# Changing a minibinder against KhpA

The binder covers a largely helical surface of KhpA, a bacterial RNA-binding protein, where nonpolar side chains lie among charged ones. Every structure and every effect on binding described here is computed, not measured.

Target sequence: MADQVEDIVSLVESVVVPLIDYPDEFEIVGNETDGTLLVEMRVNPEDAGKVIGRQGRVIKAIRTLARAAASRANMHVEVELLD

Starting binder, 94 residues: PSVEEKLLEILKKFLSPKEFLYFQKLIDVIIYAAKDGMSREDVELLPELFVEIFENFAKKNGHPSGSSEAVEEIIEPFKKFLEKIIRQREEEHQ

Backbone model:
Amino acid sequence: MADQVEDIVSLVESVVVPLIDYPDEFEIVGNETDGTLLVEMRVNPEDAGKVIGRQGRVIKAIRTLARAAASRANMHVEVELLD
Amino acid sequence: PSVEEKLLEILKKFLSPKEFLYFQKLIDVIIYAAKDGMSREDVELLPELFVEIFENFAKKNGHPSGSSEAVEEIIEPFKKFLEKIIRQREEEHQ
């Protein structure tokens, strides 16, 4: 259970970090409750648009990858970029 | 040569060894998502993620124009490859 959460968090980190200019300001945490993993992340404000992408397409793609990984672990995942 | 082999060959031209490793892993995860039963709509967003990451690496390495040619060579074969995987998955579930 804890190893599966860490694997999903690491996946999200691995695709977000290459998109951003200020990786030292990147923060990510995962919290699992009732089979749902909530992954919350923060980036430098100048990087937020890079993670969201045009029409939200990048963050939607990140969510798709995370959902695929969570499906293997029989978990539901939500990925949120915090203010 | 397979589409995957062609993609990796093109990527090697523009990326450092560390960047290449990121893209290898990214391609593997994208293929898994396509096989796992994610919706066609969701999977079709994954090449956009791939391109965004690639262009950012190329920009940081001073190759924004060279990256545009690589994107043109990569993106359509990659999309077609994913479409083939989804079609095969859908046919197995008839």

The binder meets the target through its helices 2 and 3 and the loop between them. Each round changes the best design so far, called the parent, and is compared with it.

## E52Q, I53P and F57M

Together, these changes weaken the predicted interaction. In helix 3, Pro53 keeps Ile53's contact with target Leu19 but loses target Val15 and Pro18, and proline may also distort the helix. Gln52 remains peripheral, while Met57 still meets target Pro18.

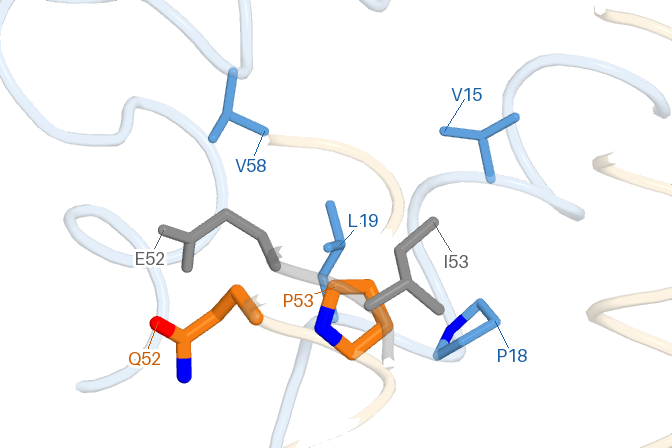
I53P and E52Q near target Val15, Pro18, Leu19 and Val58, with old side chains gray, new ones orange and target residues blue. These views use one predicted model apiece and draw its polar contacts as dashes; a bond that most other predictions lack is treated as absent in the text.

## Y32L and L46I

If tested, this pair is expected to come out about level with the parent. Leu32 in helix 2 retains target Arg72 but loses Ala68. Ile46 in helix 3 retains target Ala61 and Leu65 but loses Thr64. The parent stays.

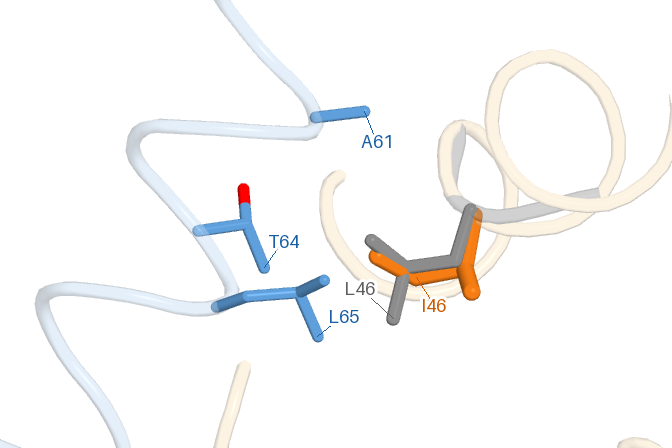
L46I beside target Ala61, Thr64 and Leu65.

## Y22F, L46N and N56D

This variant gives a large predicted loss of affinity. No reliable pose emerges, so any explanation is tentative. Asn46 puts a polar group where leucine lay against target Ala61, Thr64 and Leu65. Asp56 cannot donate Asn56's hydrogen bond to the backbone of target Pro18, and Phe22 drops a hydroxyl near target Ser14.

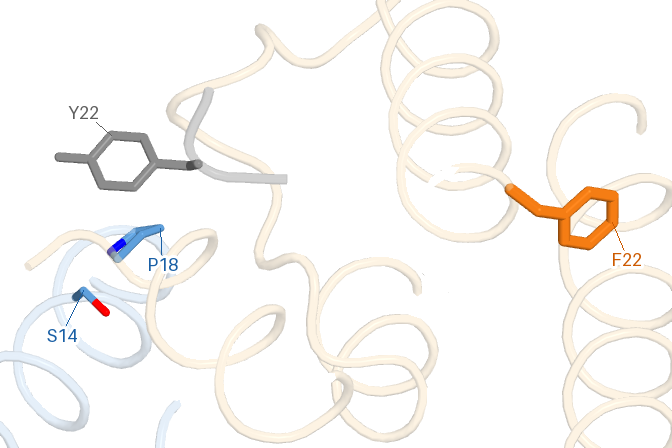
Y22F near target Ser14 and Pro18, with the variant overlaid on the parent's pose.

## A33F and I53G

With these changes, predicted binding goes down. Phe33 in helix 2 reaches target Leu11, Ala68, Ala69 and Arg72, far beyond alanine. Gly53, however, gives up the packing on target Val15, Pro18 and Leu19 and favors helices poorly, which may outweigh the added contact.

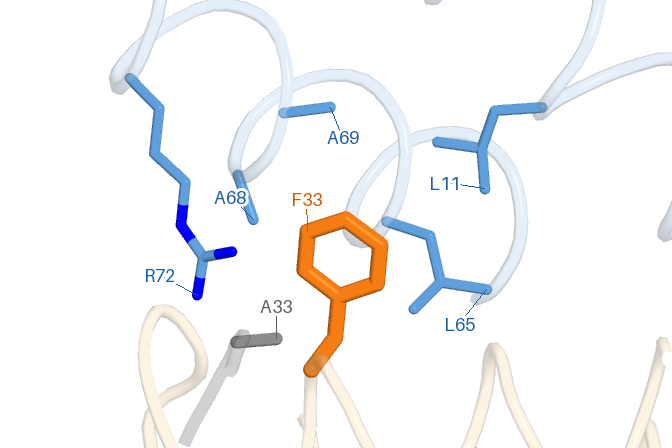
A33F among target Leu11, Leu65, Ala68, Ala69 and Arg72.

## L49I and F57W

The sequence containing this pair is modelled to bind more loosely. Leu49 in helix 3 sits against target Ala61, Ile62 and Leu65, whereas isoleucine, branching nearer the backbone, meets Val58 instead. The bulkier Trp57 loses steady contact with target Pro18.

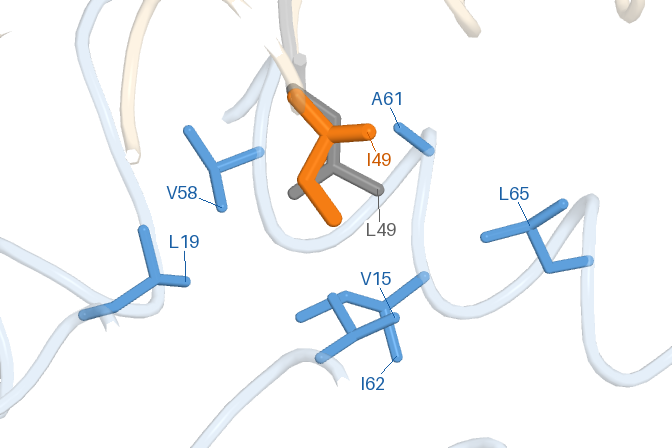
L49I among target Val15, Leu19, Val58, Ala61, Ile62 and Leu65.

## L26M

This change weakens the predicted interaction. Methionine in helix 2 contacts target Leu65 just as leucine does, but binder Tyr32, Met38 and Leu46 lose some packing while Ala33 gains some. The more flexible side chain may seat the helix differently.

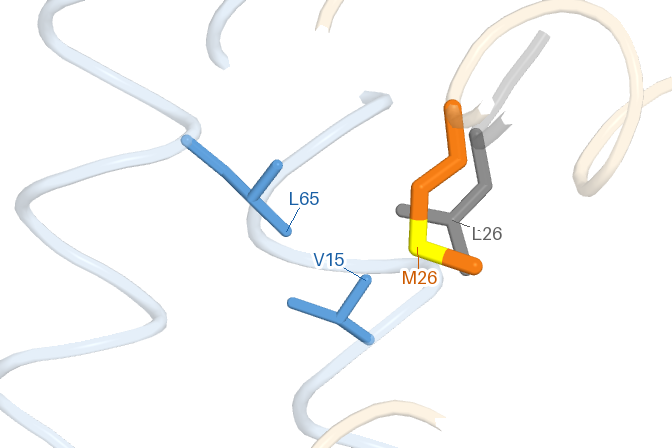
L26M near target Val15 and Leu65, with the parent overlaid on the new pose.

## L45W and E48K

In a test, this helix 3 pair should come out behind the parent, according to the prediction. Trp45 keeps target Arg57 but loses leucine's contacts with target Lys60 and Ala61. Lys48 removes the salt bridge to target Arg57 and offers it a like charge.

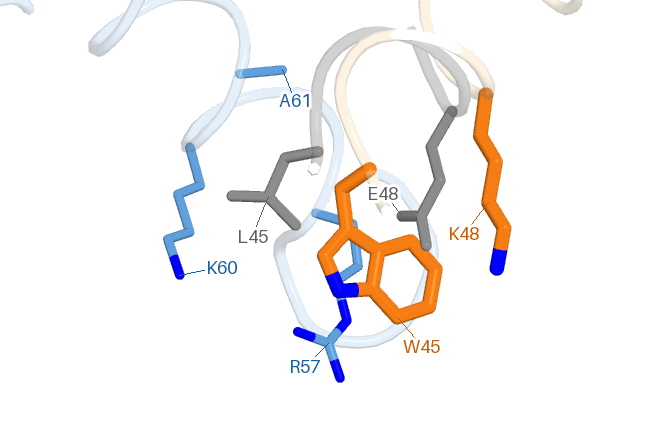
L45W and E48K beside target Arg57, Lys60 and Ala61.

## Y32E and K59R

This variant gives a predicted affinity gain. Glu32 trades tyrosine's packing on target Ala68 and Arg72 for a salt bridge with Arg72, which binder Asp36 now also pairs with. In helix 3, Arg59 forms a salt bridge to target Asp21 that lysine lacks, despite lying near target Lys50. Either change could be responsible, and both carry forward.

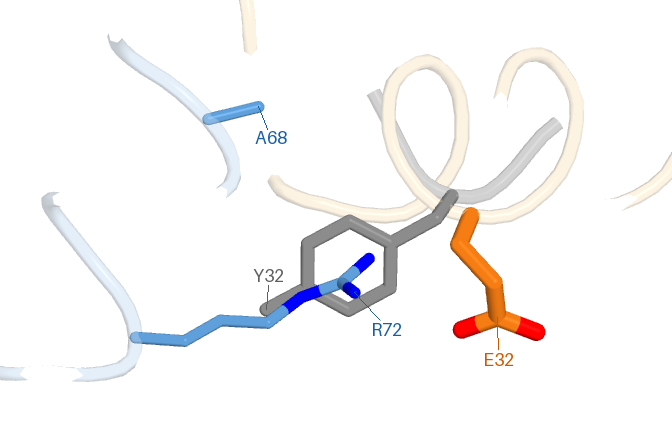
Y32E beside target Ala68 and Arg72.

## V29L

With this change, predicted binding goes up. In the parent, Val29 in helix 2 only grazes target Leu11 and Leu65. The longer leucine settles against Leu11, probably filling a nonpolar gap. This design becomes the parent.

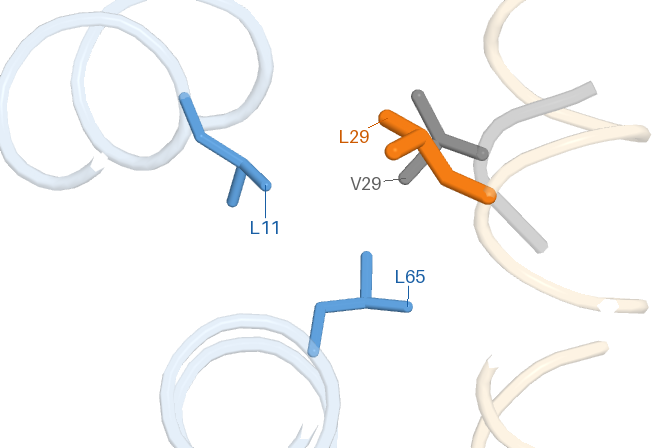
V29L near target Leu11 and Leu65.

## Y22I

The sequence containing Y22I is predicted to bind much more loosely. In this parent, Tyr22 in helix 2 rests on target Ser14 and hydrogen-bonds to its backbone. Isoleucine does neither and merely brushes target Pro18, suggesting that the site needs tyrosine's reach, its hydroxyl or both.

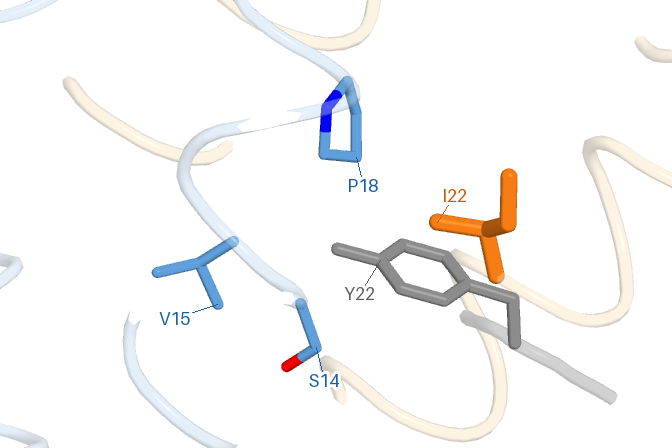
Y22I near target Ser14, Val15 and Pro18.

## E32I, D42H and E52Y

Together, these changes strengthen the predicted interaction. Glu52 hardly contacts the target, but Tyr52 lies against target Leu19 and Val58 and hydrogen-bonds to the Lys50 backbone. Ile32 packs against target Arg72, which Glu32 only grazes in this parent. His42 in helix 3 keeps target Thr64 but gives up the salt bridge to Arg67. Binder Leu29 also gains target Leu65, Ala68 and Ala69. The credit cannot be divided, and all three changes carry forward.

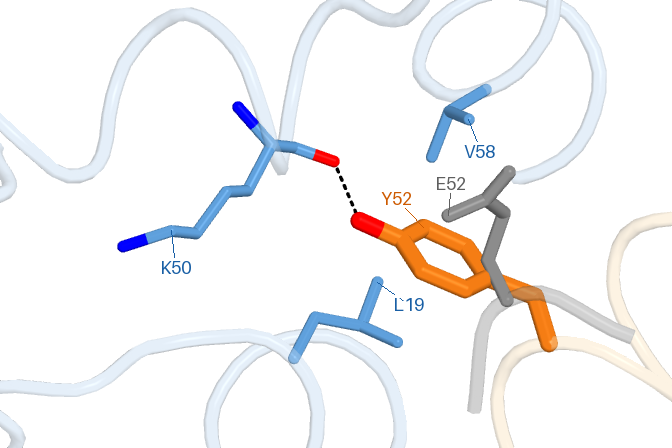
E52Y beside target Leu19, Lys50 and Val58.

## L46I

Tested alone, L46I is expected to fall far behind the parent. Isoleucine still meets target Ala61, Thr64 and Leu65, so its own contacts do not explain this. Binder Leu29 and Met38 lose packing, which may reflect a shifted fit. The near tie earlier, alongside Y32L, suggests that the cost depends on the surrounding sequence.

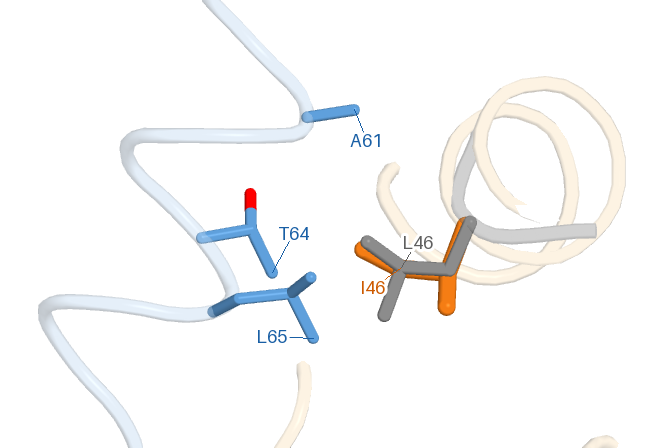
L46I against target Ala61, Thr64 and Leu65.

## D36K, N56S and F57L

This variant gives a large predicted affinity loss. In the binder's loop, Lys36 reverses the charge and breaks the salt bridge to target Arg72. The smaller Ser56 gives up asparagine's packing on target Pro18 and Leu19, and Leu57 loses steady contact with Pro18.

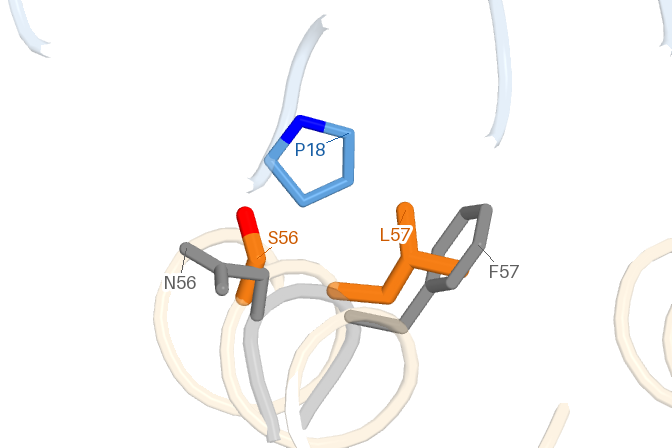
N56S and F57L near target Pro18, with the parent overlaid on the new pose.

## D36K and M38L

With these loop changes, predicted binding drops sharply. Lys36 again forfeits the pairing with target Arg72. Met38 stretches across target Thr64, Arg67 and Ala68, while the shorter leucine reaches only Ala68.

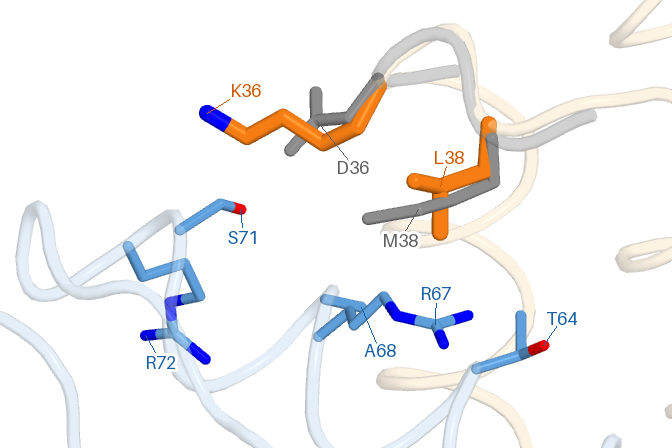
M38L and D36K near target Thr64, Arg67, Ala68, Ser71 and Arg72.

## Y52D

The sequence containing Y52D is computed to bind more loosely. Short, charged aspartate scarcely reaches target Leu19 and Val58 and loses the hydrogen bond to the Lys50 backbone. Binder Arg59 also parts from target Asp21. This single change supports a role for Tyr52 in the earlier gain.

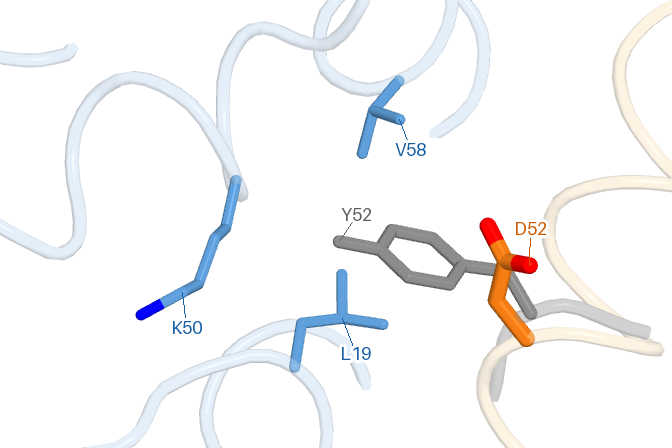
Y52D beside target Leu19, Lys50 and Val58.

## D36K and L46I

This pair greatly weakens the predicted interaction. Ile46 keeps leucine's contacts, but the salt bridge from position 36 to target Arg72 disappears, as does binder Met38's packing. Since L46I alone is very costly in this parent, the share due to D36K is unclear.

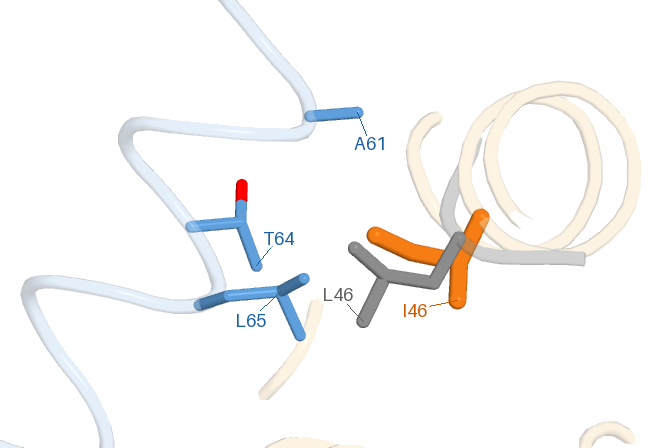
L46I next to target Ala61, Thr64 and Leu65.

## K35R, F57L and A70V

If tested, this combination is predicted to trail the parent. Binder positions 35 in helix 2 and 70 in helix 4 make no steady target contact before or after, and Leu57 here still meets target Pro18. Binder Leu49 and Asn56 lose some packing, but the contacts offer no clear cause.

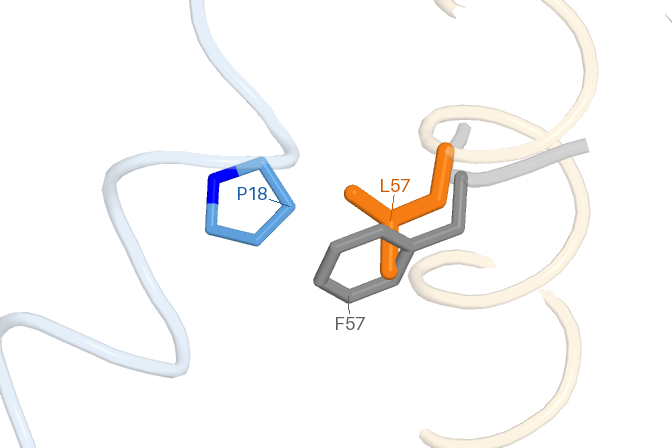
F57L beside target Pro18.

## The resulting design

The best design comes from the round with E32I, D42H and E52Y. Relative to the start, it carries V29L, Y32I, D42H, E52Y and K59R. Its predicted binding is far better, and its interface is modelled with confidence.

Final binder: PSVEEKLLEILKKFLSPKEFLYFQKLIDLIIIAAKDGMSREHVELLPELFVYIFENFARKNGHPSGSSEAVEEIIEPFKKFLEKIIRQREEEHQ

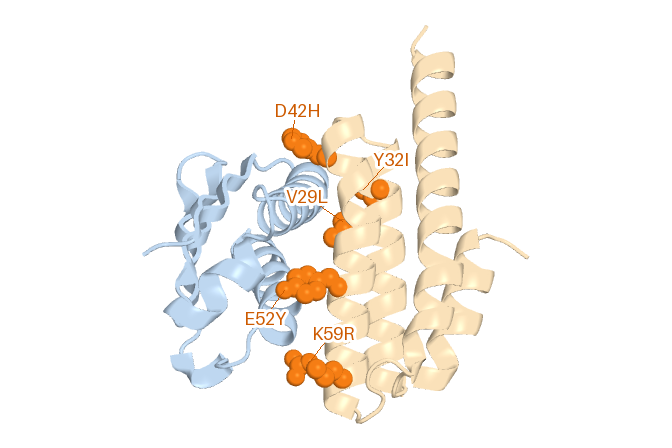
The whole final complex, with the target pale blue, the binder pale orange and side chains that differ from the start as orange spheres.

## What KhpA wants from a binder

The predictions favor a leucine-rich center. Binder Leu26, Leu29, Leu46 and Leu49 surround target Leu65, with Leu29 also reaching Leu11. Binder Leu45 covers target Ala61, and Ile53 and Phe57 cover target Pro18. Tyrosine suits binder positions 22 and 52, where it combines packing with a hydrogen bond to the target backbone. These centrally placed residues and the two tyrosines appear to carry the interface.

Around them, the favored design pairs binder Asp36, Glu48 and Arg59 with target Arg72, Arg57 and Asp21, respectively, and lays binder Met38 across target Thr64, Arg67 and Ala68. Binder position 32 accommodates varied side chains.

The predictions argue against replacing either tyrosine with a shorter residue, and against assuming that methionine or isoleucine can stand in for leucine. On evidence from combined changes only, they also disfavor proline or glycine at binder position 53 and lysine at 36 or 48, facing the target's arginines.